# Editing a minibinder against a Sphingomonas STAS/SEC14 domain-containing protein

Target sequence: MLTFTPLSPRAIEVTAEGHFTAADVAPALDKLAATLDTTPQLDILADVRGSPSVSLSAIAEELKHLPLLIRLIRAIDRVAIVADAGWVRTASRIESALIPGVHYEVYERKDEAHARAWLLRETDRPRPD

Starting binder, 75 residues: QEEEEEDEEIIRIVKEPAEKKLKALEEMEEEAEGEEDEEELQFYSNILFFNLWFYLARLVRWFRRRREEEEEEEQ

Predicted starting complex, target first:
């Protein structure tokens, strides 16, 4: 299940929980496209709850929309991922694929408040001291 | 216009390798036996889903930097 919550005029929270398929991804992409119509730059807080799973059909749906993904990427400035301990290993391997030009950070659940502050530009420090 | 050509080039670089990886995972799913195989498959499925975003982002940034460098040299 994917849920979208506006955080500010330029920031959106995406909550990922459970199992999701093409039926979940298609509406999510429509929502992101609509958001891009209202803001030229976007910051994303990805709240990953538990150990969500992605079907192969979700990946296939993603591949049908490459132009939209590129459009979104051109708009994204910051990404904060908040995950539970069981999923942090997966998130860290995603980070190792490198994202030059996007300021990408992965947080454990205990650091969620700092992730939100950083994403909302209330602090310039991406990590707590 | 240059962004459209860049976007088309990015899609050409990304699409076939990503589809090949997806097909490999579909074959693994058909051959999966037991909990350990299913957990491994799910781990790589999650990685492929998110890696597509990050690989696209890397290419978008690479083309943008190259274009900005060309503009600075023309001054």
């Amino acid at each position: 299940m994917l849920t979208f919550t506006p955080l500010s005029p330029r920031a959106i929270e995406v909550t990922a929980e459970g199992h999701f398929t093409a039926a979940d991804v298609a509406p999510a992409l429509d929502k992101l496209a609509a958001t891009l119509d209202t803001t030229p730059q976007l910051d994303i807080l990805a709240d990953v709850r538990g150990s969500p799973s992605v079907s192969l059909s979700a990946i296939a749906e993603e591949l049908k929309h490459l132009p939209l993904l590129i459009r979104l990427i051109r708009a994204i400035d910051r990404v904060a991922i908040v995950a539970d301990a069981g999923w942090v290993r997966t998130a860290s391997r995603i980070e190792s694929a490198l994202i030059p030009g996007v300021h990408y950070e992965v947080y454990e659940r205990k650091d969620e408040a700092h992730a939100r502050a950083w994403l909302l530009r209330e602090t310039d420090r991406p990590r707590p001291d | 216009q240059e962004e459209e050509e860049e976007d088309e080039e990015i899609i050409r670089i990304v699409k076939e390798p990503a589809e090949k990886k997806l097909k490999a995972l579909e074959e693994m799913e058909e051959e999966a036996e037991g909990e350990e195989d299913e957990e491994e498959l799910q781990f790589y499925s999650n990685i492929l889903f998110f890696n597509l975003w990050f690989y696209l982002a890397r290419l978008v940034r690479w083309f943008r930097r190259r274009r900005e460098e060309e503009e600075e040299e023309e001054q």

The site on this STAS/SEC14 domain-containing protein centres on a largely hydrophobic helical surface running from target L56 to R74, with E62 partway along. Loops around target V54 and I94 to G101 flank it. The binder lays two helices across this surface. All structures here are computed, and every gain, loss or unchanged result is an estimate rather than a measurement.

Each candidate is compared with the working design, the best so far. Edited positions always belong to the binder.

## 1. Positions 22 and 58

The edits are L to E at position 22 and R to L at position 58. In the first helix, L22 rests on target L56, I59 and A60, while R58 in the second has no lasting contact.

The modelled interface deteriorates sharply, and the starting binder remains the working design. No reliable bound arrangement emerges. A carboxylate against a hydrophobic patch is the likely cause, since it must shed water without gaining a partner.

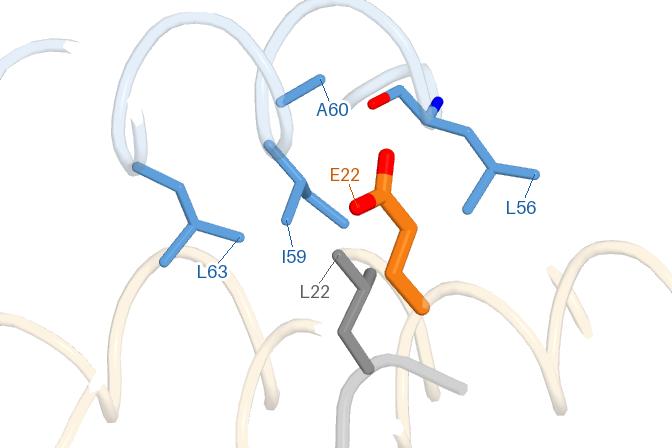
L to E at binder position 22 near target L56, I59, A60 and L63, with the old side chain gray, the new one orange and the target blue. Dashes in these pictures mark polar contacts in a single prediction; some don't hold up in repeat predictions, and the text doesn't count them.

## 2. Positions 22 and 58 again

This candidate has L to M at position 22, on the same patch, and R to Y at the unengaged position 58.

Predicted binding is about the same, and neither edit is kept. M22 holds target I59 and A60 and trades L56 for L63, while Y58 only grazes target L98. Flexible, nonpolar methionine seems an adequate substitute for leucine.

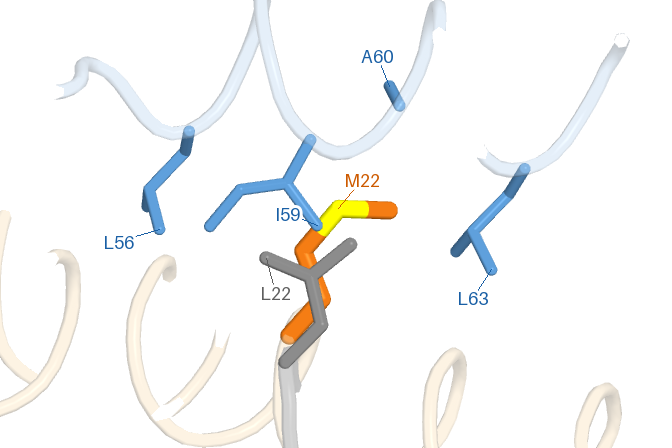
L to M at binder position 22, with target L56, I59, A60 and L63.

## 3. Positions 6 and 7

The edits are E to D at position 6 and D to I at position 7. Both original residues form salt bridges with target R74, and D7 also touches target I70.

The modelled interface is essentially unchanged, so the working design stands. The shorter D6 loses steady contact, and I7 touches only target I70. These salt bridges may contribute little, or hydrophobic packing may offset their loss.

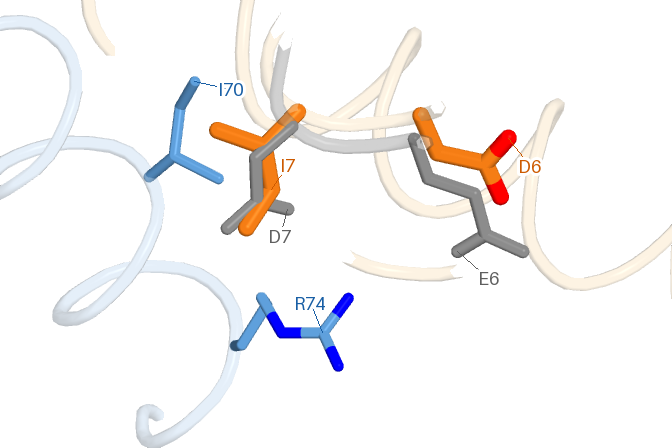
E to D at binder position 6 and D to I at position 7, with target I70 and R74.

## 4. Positions 3 and 52

E to D at position 3 comes with L to Y at position 52. E3 lies against target R74 and pairs with its charge. L52, in the second helix, sits among target E62, L63, L66 and L69.

The candidate is expected to be a weaker binder and is dropped. D3 keeps the salt bridge without the packing, and Y52 retains only target L63 and L66. The ring may fit poorly here, though either edit could be responsible.

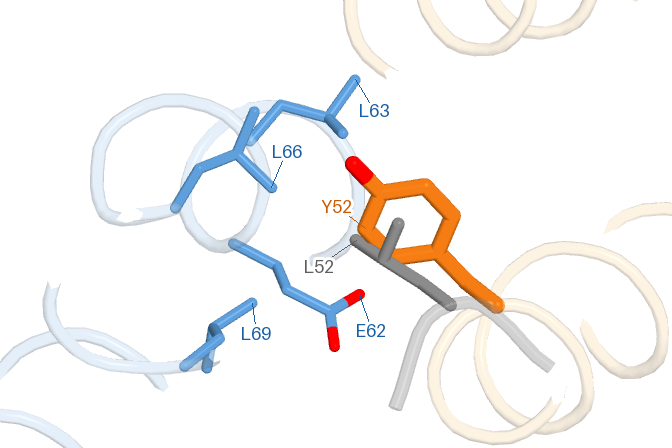
L to Y at binder position 52, with target E62, L63, L66 and L69.

## 5. Positions 48 and 56

The edits are L to K at position 48 and L to D at position 56. Binder L48 touches target I59, and binder L56 nestles against target L69, I70 and I73.

This pair is predicted to impair binding severely and is discarded. The complex has no dependable modelled arrangement. Both edits put charge against hydrocarbon side chains, which probably disrupts the interface core.

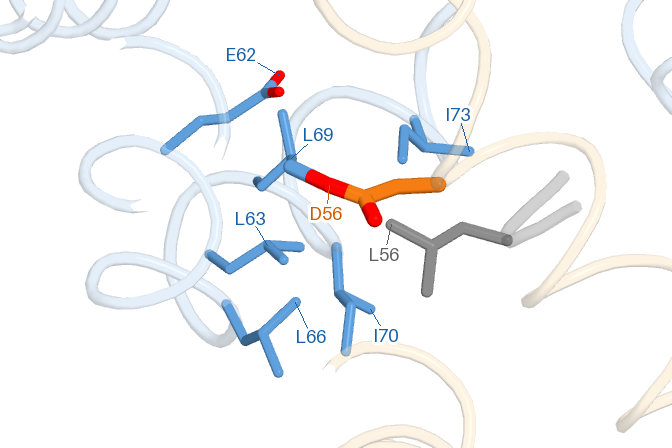
L to D at binder position 56, with target E62, L63, L66, L69, I70 and I73.

## 6. Positions 19 and 61

Here the edits are E to M at position 19 and R to N at position 61. E19 brushes target L63, and R61 lies over target P100 and G101.

Predicted binding hardly moves, and the edits are set aside. M19 gains a firmer contact with target L63 and N61 keeps P100, while binder F50 leaves target I94. Small gains and losses may cancel.

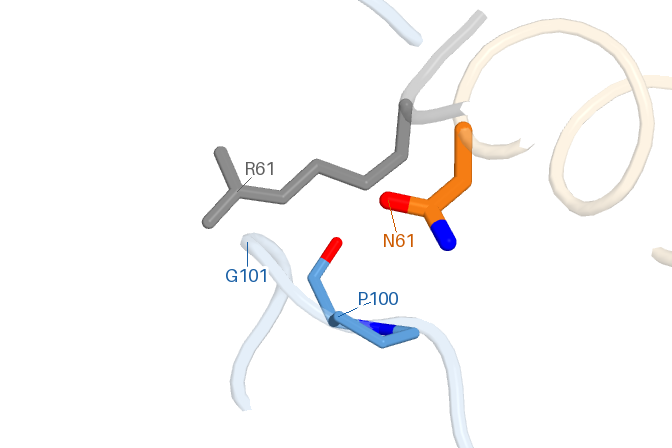
R to N at binder position 61, with target P100 and G101.

## 7. Positions 53 and 54

The candidate carries W to D at position 53 and F to I at position 54. W53 hydrogen-bonds to target E62 and contacts L69, L72 and I73. F54 touches target I94 and Y104.

The modelled interface holds roughly level, and the working design stays. D53 gives up the tryptophan's contacts and sits near the like charge of target E62, while I54 meets target I94 and A97. The contacts do not explain this tolerance.

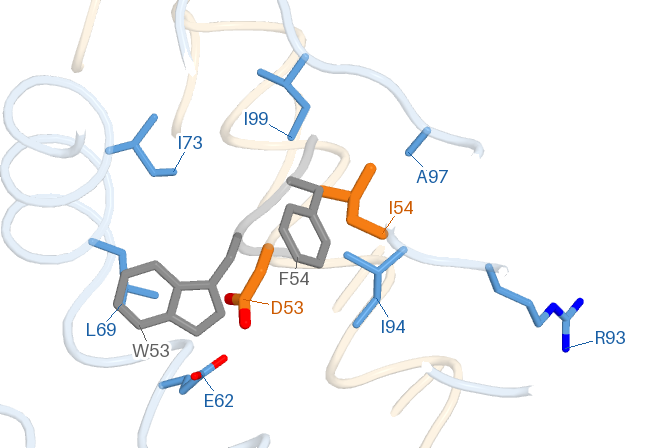
W to D at binder position 53 and F to I at position 54, with target residues including E62, L69, I73, I94 and A97.

## 8. Positions 11 and 49

The edits are I to N at position 11 and F to M at position 49. I11 covers target L66, P67 and I70. F49 reaches target V25, V54, A58, I59 and E62.

A weaker binder is expected, so neither edit is retained. N11 makes no steady contact, and binder E6 and D7 lose their salt bridges to target R74. M49 keeps target V54, I59 and E62. Losing a hydrophobic anchor at 11 may loosen that end of the first helix.

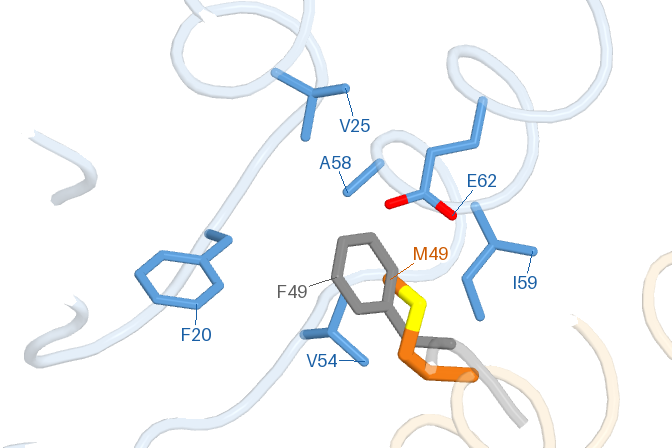
F to M at binder position 49, with target F20, V25, V54, A58, I59 and E62.

## 9. Positions 22 and 49

L to Y at position 22 accompanies F to H at position 49. L22 sits on target L56, I59 and A60, and F49 lies between the target's V54 loop and E62.

The modelled interface improves, and this becomes the working design. Y22 touches target L56 and A60. H49 stays against target V54 and I59 and adds a hydrogen bond to E62. A polar ring plausibly suits this mixed environment, although its effect is not isolated.

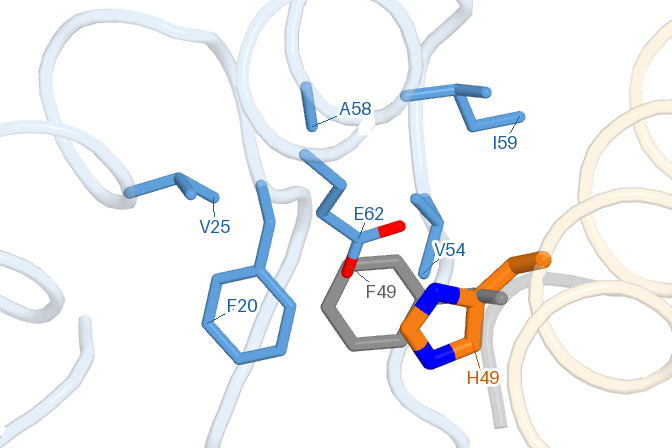
F to H at binder position 49, with target F20, V25, V54, A58, I59 and E62.

## 10. Positions 22 and 54

The edits are Y to L at position 22 and F to H at position 54. In the working design, Y22 contacts target L56 and A60, and F54 now rests on target L98.

Together they are predicted to improve binding, and both carry forward. L22 regains target I59, and binder A18 and E26 recover their contacts with target L63 and L56. H54 only skims target E95. The first helix may be better seated, and the histidine's role is unclear. With L22 restored, however, the two histidines together account for the predicted gain over the start.

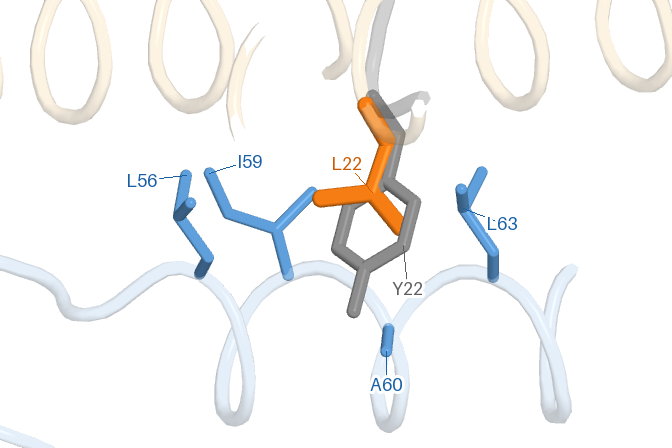
Y to L at binder position 22, with target L56, I59, A60 and L63.

## 11. Positions 3 and 46

This candidate has E to T at position 3 and N to I at position 46. E3 leans on target R74. N46 touches target S53 and hydrogen-bonds to the V54 backbone.

It is expected to be a stronger binder and becomes the working design. T3 still touches target R74, and I46 packs against V54. Binder I47 and F50 gain target I94 and A97 respectively, and binder N51 hydrogen-bonds to target S96. Closer engagement of that loop may outweigh the backbone hydrogen bonds lost at target V54.

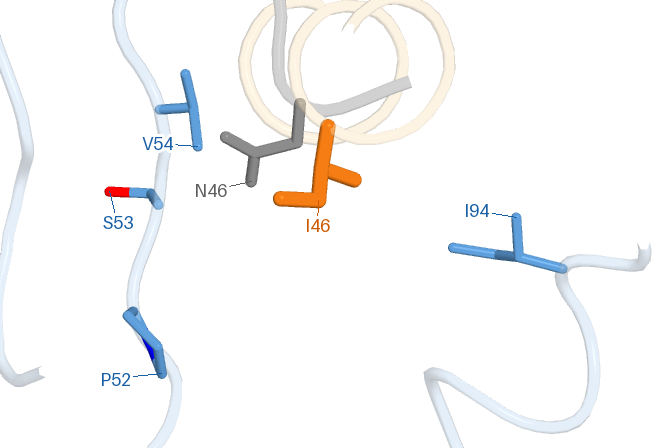
N to I at binder position 46, with target P52, S53, V54 and I94.

## 12. Positions 45 and 60

The edits are S to I at position 45 and V to D at position 60. S45 lightly touches target V54, L56 and I59, while V60 contacts target I73 and R74.

The modelled interface deteriorates, and the edits are dropped. I45 presses more fully on the same patch, but binder H49 loses target V54. D60 gives up target I73 and forms a salt bridge with R74, as binder E6 loses its own. Crowding at 45 or lost hydrophobic cover at 60 could outweigh the new contacts.

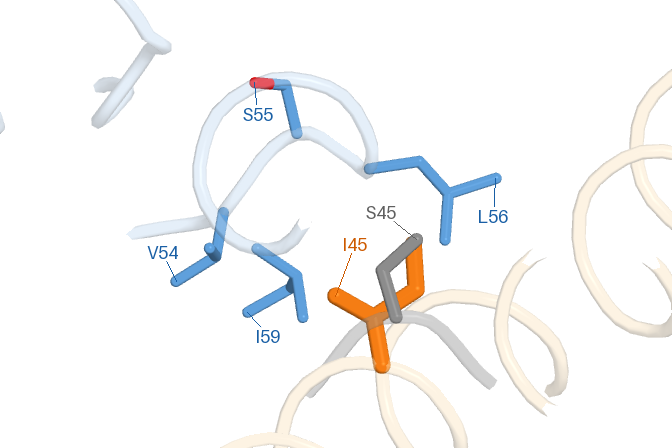
S to I at binder position 45, with target V54, S55, L56 and I59.

## 13. Positions 45 and 54

S to A at position 45 is paired with H to F at position 54. S45 grazes the target's V54 patch. H54 now lies against target S96 and P100 and hydrogen-bonds to the L98 backbone.

A much weaker binder is expected, and the working design stays. A45 remains marginal. F54 contacts target I94, A97 and L98 but cannot make the hydrogen bond, and binder F50, N51 and A57 lose loop contacts. Although the starting binder accommodates F or I here, the current arrangement seems to depend on histidine.

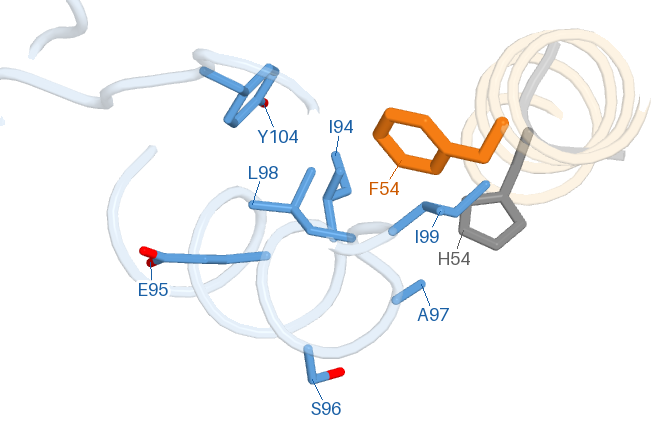
H to F at binder position 54, with the target loop from I94 to I99 and Y104.

## 14. Positions 7 and 72

The edits are D to T at position 7 and E to A at position 72. D7 touches target I70 and forms a salt bridge with R74. E72 has no regular partner.

Predicted binding is comparable, and neither edit is adopted. T7 contacts target P67 and I70 and hydrogen-bonds to R74, while A72 stays unengaged. Position 7 again appears not to need a charge.

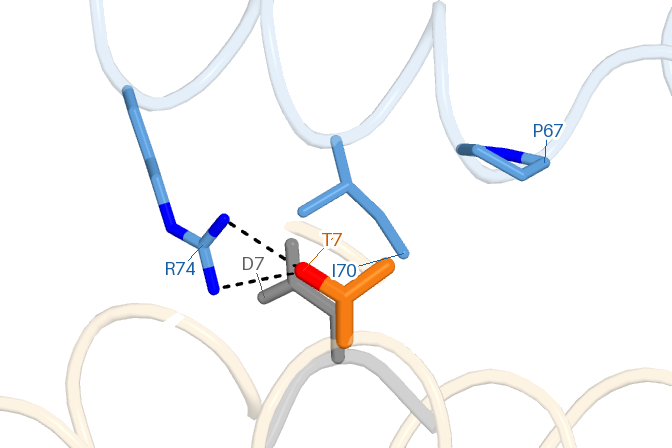
D to T at binder position 7, with target P67, I70 and R74.

## 15. Positions 22 and 26

L to I at position 22 comes with E to D at position 26. Both original residues touch target L56, and L22 also meets I59 and A60.

Though conservative, the edits are predicted to impair binding greatly and are discarded. I22 shifts from target L56 to L63, D26 scarcely reaches target L56, and binder I47, F50 and N51 lose contacts with the far loop. M22 makes the same shift without a predicted penalty, so isoleucine's branching near the backbone or the shortened position 26 may matter.

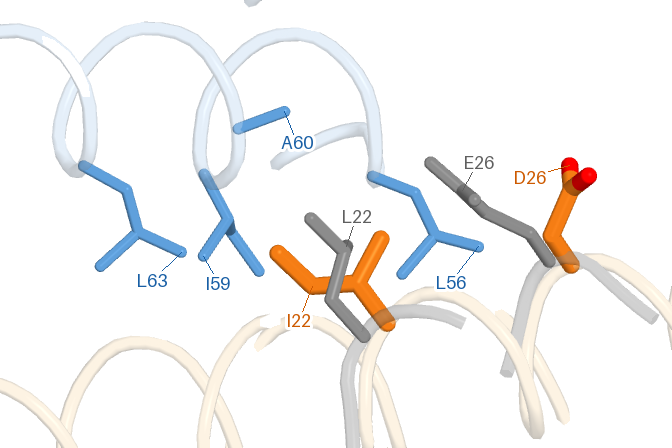
L to I at binder position 22 and E to D at position 26, with target L56, I59, A60 and L63.

## 16. Positions 11 and 29

The edits are I to F at position 11 and E to R at position 29. I11 sits on target L66, P67 and I70, and E29 touches target L56.

The modelled interface deteriorates markedly, leaving the working design in place. Neither new residue holds a contact, and binder F50 and N51 lose target A97 and S96. Like asparagine, phenylalanine fails to replace isoleucine's contacts, suggesting that shape matters alongside hydrophobicity. The charge reversal may also contribute.

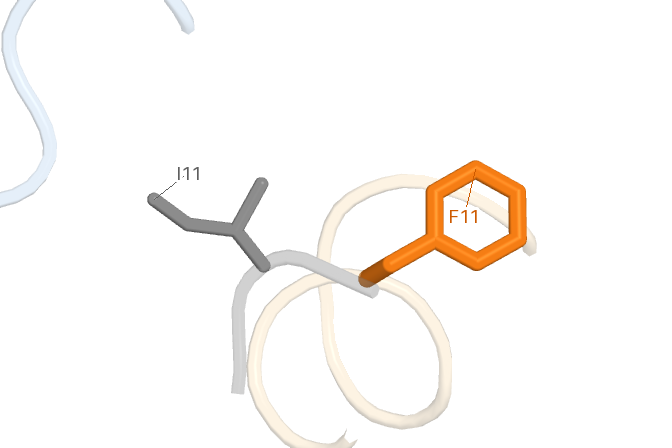
I to F at binder position 11, with the old binder overlaid on the new pose and no target residue near enough to draw.

## What the target favors

The best design is candidate 11, which carries E to T at position 3, N to I at position 46, and F to H at positions 49 and 54. It is expected to be a much stronger binder than the start, and its interface is modelled with confidence.

Final sequence: QETEEEDEEIIRIVKEPAEKKLKALEEMEEEAEGEEDEEELQFYSIILHFNLWHYLARLVRWFRRRREEEEEEEQ

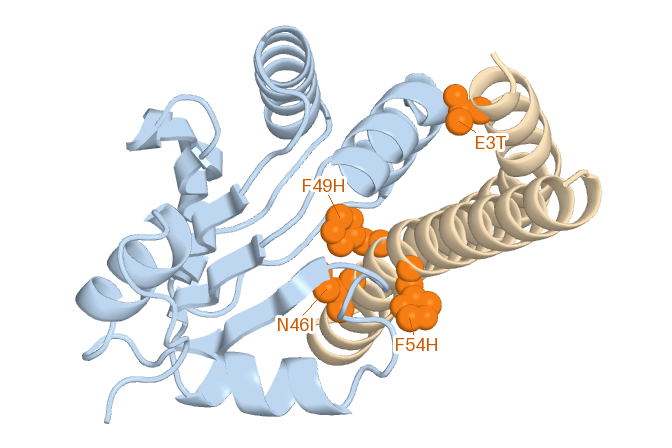
The final complex, with the target pale blue, the binder pale orange and side chains that differ from the start as orange spheres.

The predictions favor an aliphatic core against the target's helical surface: binder I11 on target L66, P67 and I70, binder L22 on target L56, I59 and A60, and leucines at binder positions 48, 52 and 56, with V60 beside target I73. Toward the loops they favor I46 against target V54, and polar rings at 49 and 54 that hydrogen-bond to target E62 and the L98 backbone. Binder I47, F50 and N51 help hold the target loop from I94 to A97.

Individual salt bridges to target R74 appear dispensable, and binder positions 7, 19 and 61 accept the alternatives tried. The predictions argue against charge at binder positions 22, 48, 56 and 60, bulky rings at 11 and 52, and shortening E26 while changing L22. Because edits come in pairs, these position-by-position preferences remain inferences.